A loop tyrosine, offering both an aromatic ring and backbone groups for hydrogen bonding, was the most distinctive residue of this site on the 3-phenylpropionate/trans-cinnamate dioxygenase ferredoxin subunit from Pseudomonadota.

Target sequence: MAEDFHRVARLSDIADDEPLGVDLNGRQIALFRIDGEIHATDNICPHQYALLSDGYVEDGCVECPLHQARFDIRSGAVLCGPTDRALTVHAVRIDEGDVLVAIRA

Starting antibody Fv: VH: QVQLVQSGAEVKKPGASVKVSCKASGYTFTDYSIEWVRQAPRQGLEWMGEIGPKHDFKRLNQKFKDRVTMTRDTSTSTVYMELSSLRSEDTAVYYCARSLDGSGLDYWGQGTLVTVSS VL: DIVMTQTPLSLSVTPGQPASISCRSSQSVAEYLDIIYLYWYLHKPGQPPQLLIYEASKRYSGVPDRFSGSGSGTDFTLKISRVEAEDVGVYYCMQITLDQATFGGGTKVEIK

Predicted structure:
Amino acid sequence: MAEDFHRVARLSDIADDEPLGVDLNGRQIALFRIDGEIHATDNICPHQYALLSDGYVEDGCVECPLHQARFDIRSGAVLCGPTDRALTVHAVRIDEGDVLVAIRA
Amino acid sequence: QVQLVQSGAEVKKPGASVKVSCKASGYTFTDYSIEWVRQAPRQGLEWMGEIGPKHDFKRLNQKFKDRVTMTRDTSTSTVYMELSSLRSEDTAVYYCARSLDGSGLDYWGQGTLVTVSS
Amino acid sequence: DIVMTQTPLSLSVTPGQPASISCRSSQSVAEYLDIIYLYWYLHKPGQPPQLLIYEASKRYSGVPDRFSGSGSGTDFTLKISRVEAEDVGVYYCMQITLDQATFGGGTKVEIK
Repeated sequence: MAEDFHRVARLSDIADDEPLGVDLNGRQIALFRIDGEIHATDNICPHQYALLSDGYVEDGCVECPLHQARFDIRSGAVLCGPTDRALTVHAVRIDEGDVLVAIRA
Repeated sequence: QVQLVQSGAEVKKPGASVKVSCKASGYTFTDYSIEWVRQAPRQGLEWMGEIGPKHDFKRLNQKFKDRVTMTRDTSTSTVYMELSSLRSEDTAVYYCARSLDGSGLDYWGQGTLVTVSS
Repeated sequence: DIVMTQTPLSLSVTPGQPASISCRSSQSVAEYLDIIYLYWYLHKPGQPPQLLIYEASKRYSGVPDRFSGSGSGTDFTLKISRVEAEDVGVYYCMQITLDQATFGGGTKVEIK
């Protein structure tokens, strides 16, 4: 079954290591530029009720602004902190400068 | 053993500022945010804002946004809340509290009475 | 702005009898990954507030099992199955959003 991609942003709106939060049909999504590639995750931290787009990005990881939980942006894996809740990652495509995301159901 | 110890009571005149300290112990200070809640006489609890444990992340109640400043000193494990342009309505007990992951405000300071009077 | 309305404003309860406190939100309380961001606190005389219930229904460590929370959406309830003298104080619900937190107006519980 083909995934259902939706336009959420312009590629030019996403700077290196500066996450961008977007709303896709009520789902809070964070967009990241890591090594020239765009990645998408849920924007709500699975650990604290806060936005990862307000957090800190370093070396392909995002740190929650309210707690020292860190997640690998590509895989969603928990890297440190007391949580075992992984970050949900979503599929991304780029079409003529537009960023498209398919929500993983 | 988690403790939040606040500075002592203050009496201030209208138009002045007050700075309340909250010293944390018994946990890794940089792992948890601190929130501030006040209670005016015969009133309920009122959330004032939150300062993140590291870096300069803050959430502030819009009611106080222009008058409240929250800072932290990691070397002393202390958070500060400063409220400026005080009015008589700001007479209250001010609490700091630790924000637990998904579990609310689990440890509270003892409270600091701030009295604003002519 | 979200308004949290608690009823009743006060209760006078015979020791050993149940009590029920309602908290109604003007907007649906936030929910993410099966977490409902609704909390209950008890403010006893002469003490700072203490956390009783988090995630709408989970008891915080050390809270007796006579306290229970329930609800979803806009309507939430705290129940005390058998009120004891140590339960006297003002009970507050609280909700959080991604940028604000809001307490209810409080419910005072007294012993008859």

Every structure and effect here came from comparing computed predictions, and nothing was measured. Binder residues carry H: or L: for the heavy or light chain, numbered sequentially along each, while target residues have no prefix.

In the starting model, which served as the first working design, the light chain gathered around that tyrosine, Tyr49. CDR-H2 covered Pro65 and Leu66, and CDR-H3 lay against His47 and Gln48.

Trial 1 put tyrosine in place of H:Lys54 and tryptophan in place of L:Ile96, and predicted binding showed a large regression from the working design. The CDR-H2 lysine had only grazed Tyr56, Glu63 and Gln68, while the CDR-L3 isoleucine had rested against Tyr49. The variant could not be placed reliably, so crowding by the larger rings was only a possible cause.

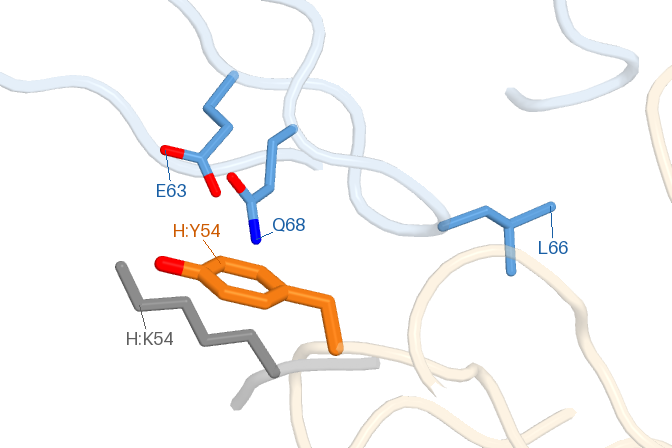
Tyrosine (orange) in place of H:Lys54 (gray), with target Glu63, Leu66 and Gln68 in blue. Only one of the repeated predictions is pictured each time, with dashes for its possible hydrogen bonds; a bond that most other predictions lack is treated as absent in the text.

Trial 2 used isoleucine in place of L:Tyr32 and valine in place of L:Tyr37, and the predicted direction of binding was steeply downward. In CDR-L1, L:Tyr32 had hydrogen-bonded to Asp42 and the Ile44 backbone while leaning on Ile44, and L:Tyr37 had flanked Tyr49. No dependable complex emerged, but these smaller aliphatic side chains could supply neither a hydroxyl nor an aromatic face.

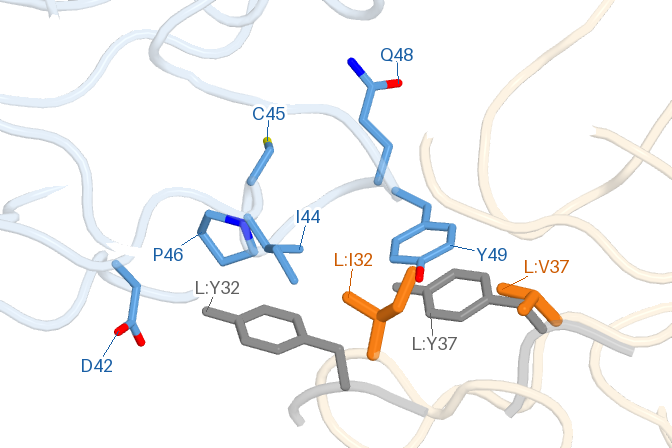
Isoleucine in place of L:Tyr32 and valine in place of L:Tyr37, with target Asp42, Ile44, Pro46 and Tyr49.

Trial 3 built asparagine in place of both H:Asp31 and H:Asp101, giving a binder predicted to be neither stronger nor weaker, so the working design stood. In CDR-H1, H:Asn31 lost a backbone hydrogen bond to His67. In CDR-H3, H:Asn101 kept the hydrogen bond and packing with His47 but let go of Gln48, while H:His55 picked up Glu63. Neither negative charge seemed essential when a similarly shaped amide replaced it.

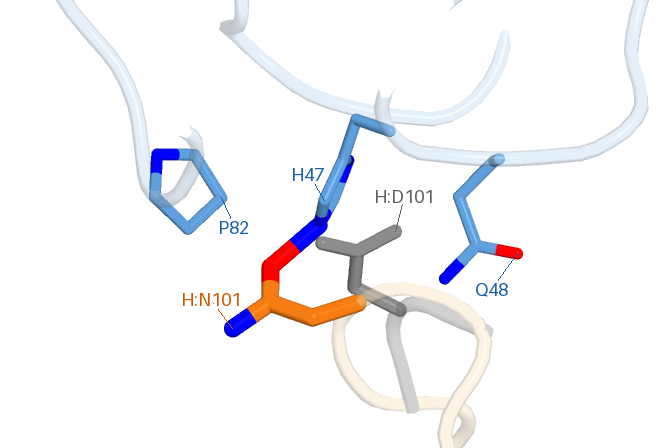
Asparagine in place of H:Asp101, with target His47, Gln48 and Pro82.

Trial 4 put lysine in place of H:Ser99 and serine in place of L:Ile96, and per the model, binding moved downward. H:Ser99 in CDR-H3 had just brushed Gln48, whereas L:Ile96 had given Tyr49 a nonpolar neighbor. Shrinking that neighbor to a polar serine may have hurt, though there was no trustworthy pose and the mutations could not be separated.

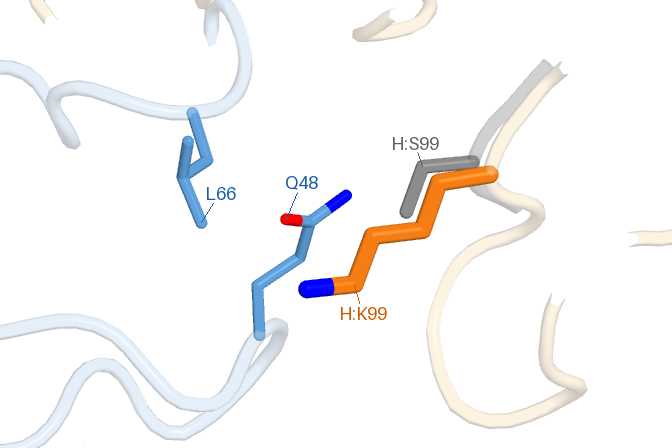
Lysine in place of H:Ser99, with target Gln48 and Leu66.

Trial 5 brought isoleucine in place of H:Asp101 and lysine in place of L:Leu98, and computed affinity worsened greatly. The aspartate had hydrogen-bonded to His47, and the CDR-L3 leucine had nestled against Tyr49, Ala50 and Leu51. The new contacts were uncertain. Either mismatch could have mattered, since one removed a polar partner and the other brought charge to a hydrophobic patch.

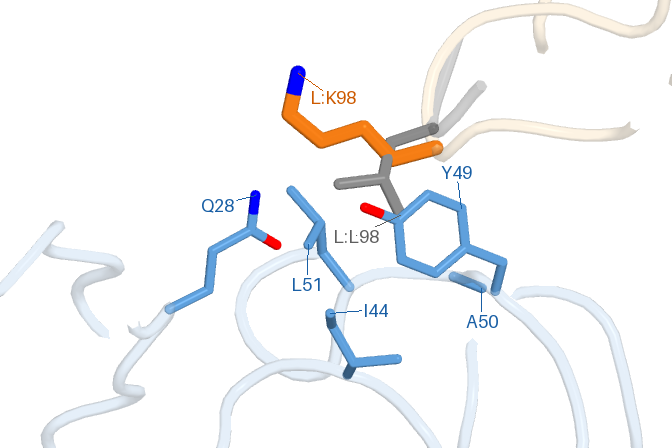
Lysine in place of L:Leu98, with target Tyr49, Ala50 and Leu51.

In trial 6, the variant with methionine in place of H:Phe57 and threonine in place of L:Tyr32 was predicted to engage the target far less strongly. The CDR-H2 phenylalanine had spanned Pro65, Leu66 and the helical Asp54, and the tyrosine had reached Asp42 on a strand. With no convincing pose to inspect, a reasonable guess was that flexible methionine and short threonine were poor substitutes for long, rigid aromatics.

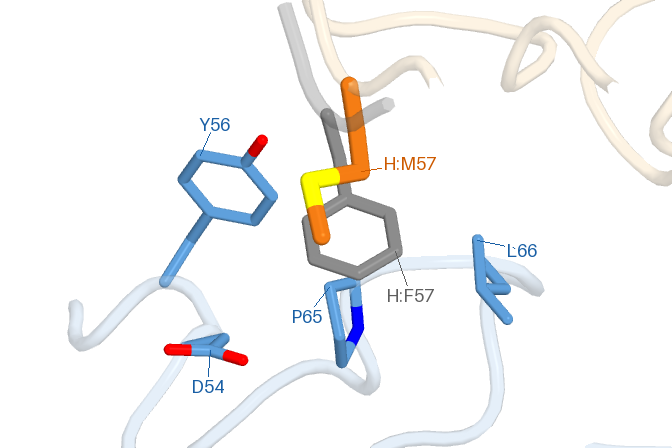
Methionine in place of H:Phe57, with target Asp54, Tyr56, Pro65 and Leu66.

Trial 7 combined lysine in place of H:Ser99 with aspartate in place of H:Ser103, a predicted improvement, and both entered the working design. H:Ser103 had made no lasting contact, but the aspartate lay against Gln48 and Tyr49 and hydrogen-bonded to the Tyr49 backbone. The lysine only skimmed Gln48 and Leu66. Elsewhere, the H:Leu100 backbone bonded to Gln48 and L:Asp34 formed a salt bridge with Arg85, while L:Tyr32 lost its Ile44 backbone bond and L:Leu33 left Pro46. The carboxylate, a good hydrogen-bond acceptor, offered one explanation, but the credit belonged to the pair.

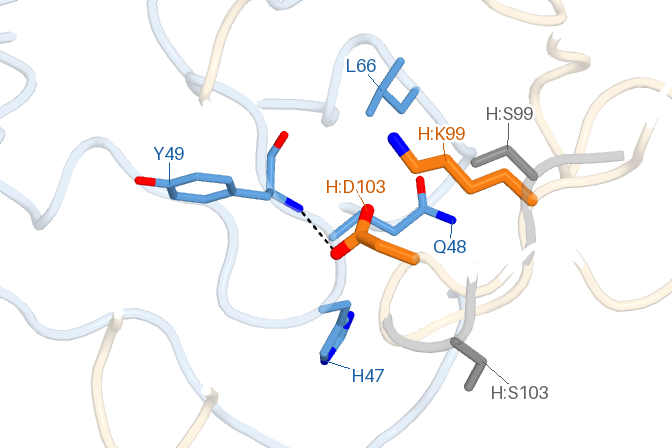
Aspartate in place of H:Ser103 and lysine in place of H:Ser99, with target His47, Gln48, Tyr49 and Leu66.

Trial 8 put serine in place of H:Leu100, the predicted direction was upward, and the mutation was kept. Both residues bonded to Gln48 through their backbone. H:Glu50 lost its packing with Leu66 and H:Gly102 its backbone bond with His47, so the contacts did not explain the gain. Perhaps a small polar side chain suited this part of CDR-H3 better.

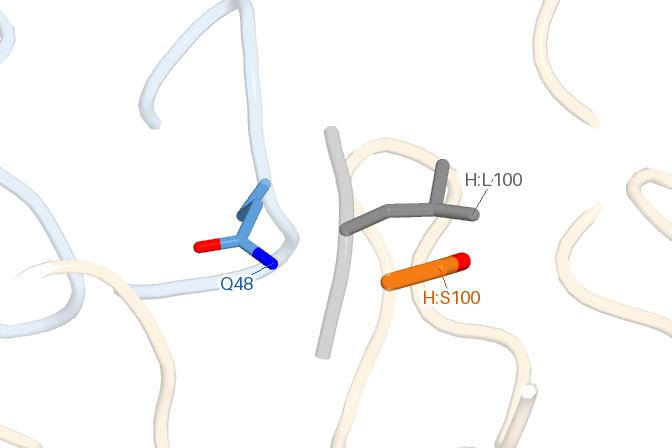
Serine in place of H:Leu100, with target Gln48.

Trial 9 built isoleucine in place of H:Lys99 and tryptophan in place of L:Ala30, yielding a much weaker predicted binder. The CDR-L1 tryptophan kept alanine's contact with Tyr49, added a hydrogen bond to it and reached Ile44, while H:Ile99 stayed marginal. H:Ser33 also gained a bond to the Leu66 backbone. However, H:Asp101 lost its His47 packing and the Arg85 salt bridge disappeared. Those losses may have outweighed the attractive new contacts.

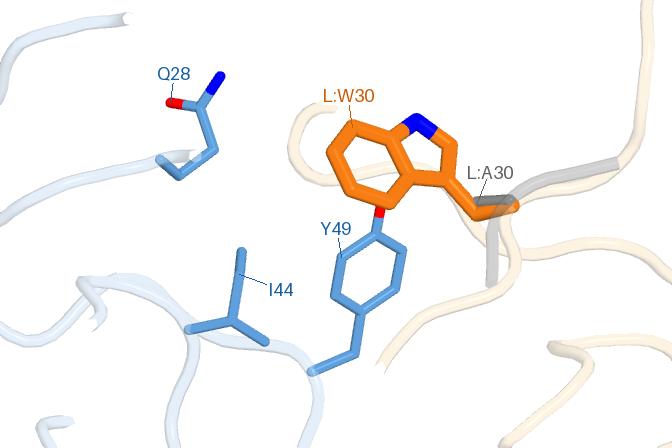
Tryptophan in place of L:Ala30, with target Gln28, Ile44 and Tyr49.

Trial 10 used isoleucine in place of L:Leu98, and modelled binding moved neither up nor down to speak of. The isomer covered Tyr49, Ala50 and Leu51 as before, and H:Asp103 added a hydrogen bond to Gln48. The patch apparently accepted either branching pattern at this size. Leucine stayed.

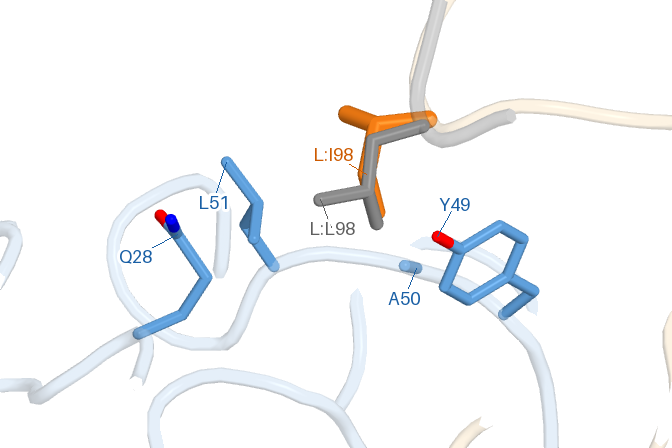
Isoleucine in place of L:Leu98, with target Tyr49, Ala50 and Leu51.

Trial 11 put glycine in place of L:Thr97, and expected affinity was maintained. This CDR-L3 position made only glancing contact with Tyr49 either way, suggesting that its side chain contributed little. The working design kept threonine.

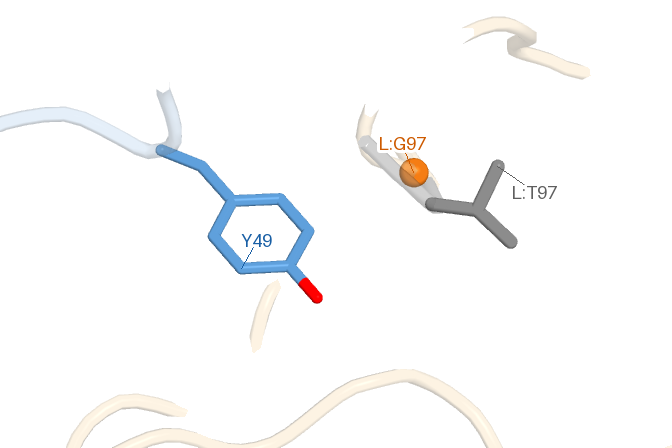
Glycine in place of L:Thr97, with target Tyr49.

In trial 12, the variant with alanine in place of H:Gly52 and serine in place of L:Asp99 was predicted to engage the target more strongly, and it became the working design. Where glycine had made no steady contact, the CDR-H2 alanine settled against Leu66, while H:Pro53 ceased to. Neither residue at the CDR-L3 position touched the target consistently. A methyl group beside a leucine made chemical sense, but an indirect contribution from the serine could not be excluded.

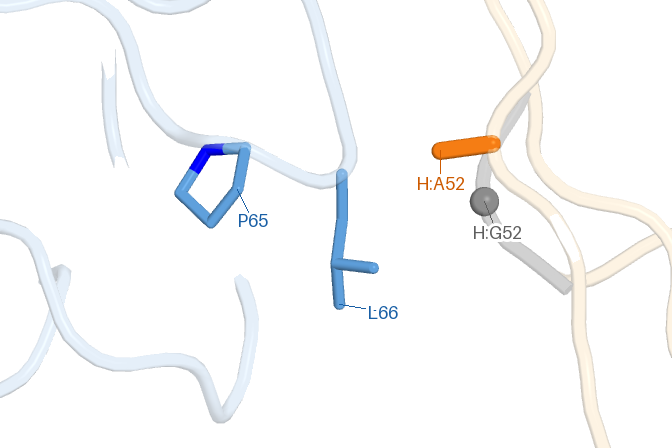
Alanine in place of H:Gly52, with target Pro65 and Leu66.

Trial 13 paired isoleucine in place of H:Phe57 with tryptophan in place of L:Asp34, a large predicted regression. It removed the ring covering Asp54, Pro65 and Leu66 together with the CDR-L1 carboxylate that paired with Arg85. The model settled on no reliable arrangement, and either loss could have been responsible.

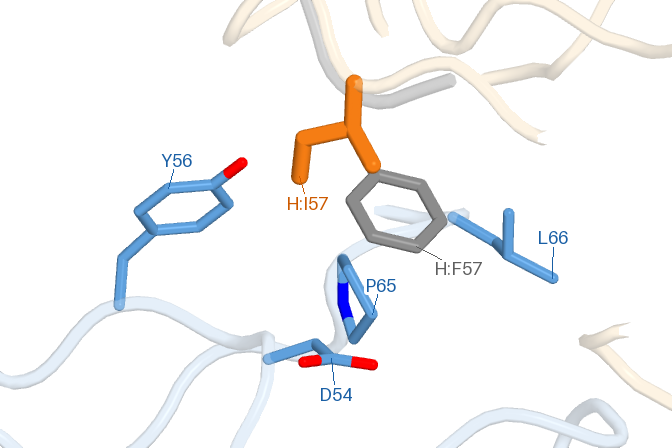
Isoleucine in place of H:Phe57, laid onto the earlier design's pose, with target Asp54, Tyr56, Pro65 and Leu66.

Trial 14 put glutamate in place of H:Asp103 and phenylalanine in place of L:Leu98, and predicted binding headed downward. Glutamate retained the Gln48 contact and Tyr49 backbone bond and added packing against Tyr49, while phenylalanine extended leucine's patch to Ile44. L:Tyr32 regained its Ile44 backbone bond but lost packing with Asp42 and Pro46, and the Arg85 salt bridge broke. The larger side chains may have nudged CDR-L1 out of position.

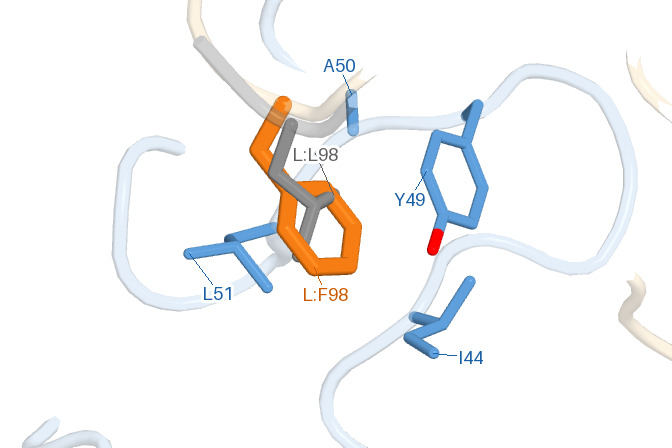
Phenylalanine in place of L:Leu98, with target Ile44, Tyr49, Ala50 and Leu51.

Trial 15 built asparagine in place of H:Asp31 on its own, and the variant was computed to be neither stronger nor weaker. It preserved the backbone bond to His67 and both the hydrogen bond and packing with Gln68. As in trial 3, the charge appeared dispensable, and the aspartate remained.

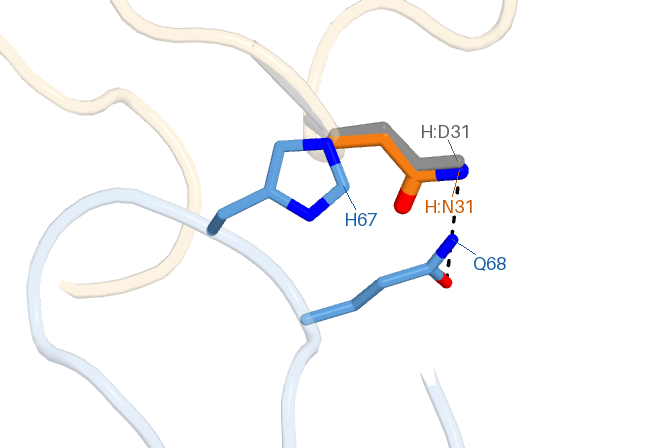
Asparagine in place of H:Asp31, with target His67 and Gln68.

Trial 16 used isoleucine in place of H:Thr30 and aspartate in place of H:Glu50, and per the model, binding hardly moved. Their faint contacts, from CDR-H1 to Gln68 and from CDR-H2 to Leu66, faded, while H:Lys99 closed in on Leu66. Both positions seemed peripheral, and neither mutation was kept.

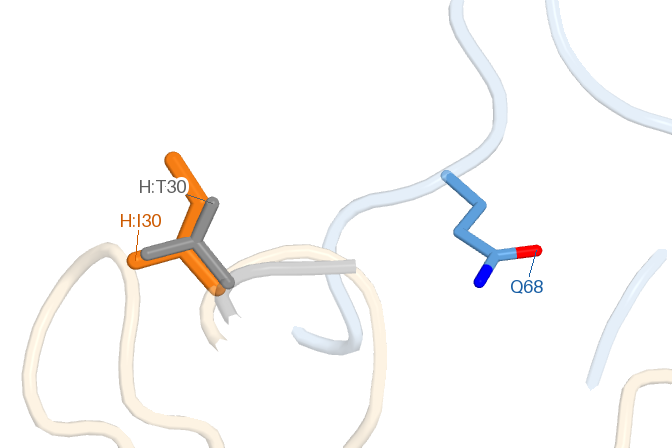
Isoleucine in place of H:Thr30, with target Gln68.

The best design overall was the trial 12 variant, carrying H:Ala52, H:Lys99, H:Ser100, H:Asp103 and L:Ser99. Its predicted binding ranked far above that of the start, with moderate confidence in the modelled interface.

Final sequence: VH: QVQLVQSGAEVKKPGASVKVSCKASGYTFTDYSIEWVRQAPRQGLEWMGEIAPKHDFKRLNQKFKDRVTMTRDTSTSTVYMELSSLRSEDTAVYYCARKSDGDGLDYWGQGTLVTVSS VL: DIVMTQTPLSLSVTPGQPASISCRSSQSVAEYLDIIYLYWYLHKPGQPPQLLIYEASKRYSGVPDRFSGSGSGTDFTLKISRVEAEDVGVYYCMQITLSQATFGGGTKVEIK

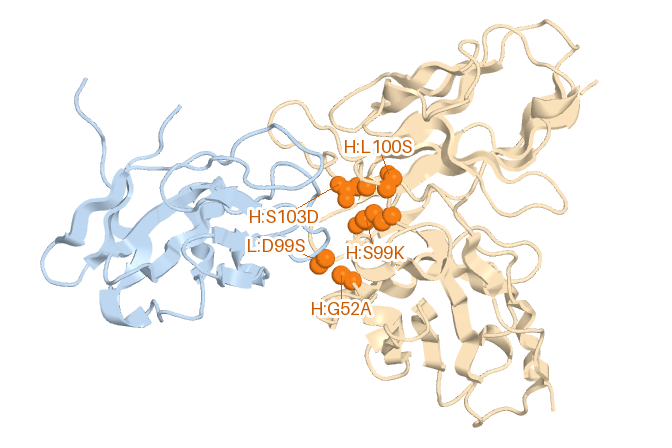
The whole final complex, with the target pale blue, the binder pale orange and side chains that differ from the start as orange spheres.

For this target, the predictions favored surrounding Tyr49 with L:Ala30, L:Tyr37, L:Ile96 and a leucine or isoleucine at L:98, while H:Arg59 and H:Asp103 hydrogen-bonded to its backbone. They also favored aromatic H:Phe57 and small H:Ala52 over Leu66, L:Tyr32 reaching Asp42, and acidic L:Asp34 opposite Arg85, with H:Lys54 pairing with Glu63 in the final model. Along His47, Gln48 and His67, the preference was for polar residues: serine at H:100, lysine at H:99 alongside H:Asp103, and aspartate or asparagine at H:31 and H:101.

The predictions argued against stripping the interface aromatics, putting charge on the Ala50 and Leu51 patch, or adding bulk around Tyr49, even where that bulk made new contacts. Those warnings all came from paired mutations, so they applied more firmly to the combinations than to any single position.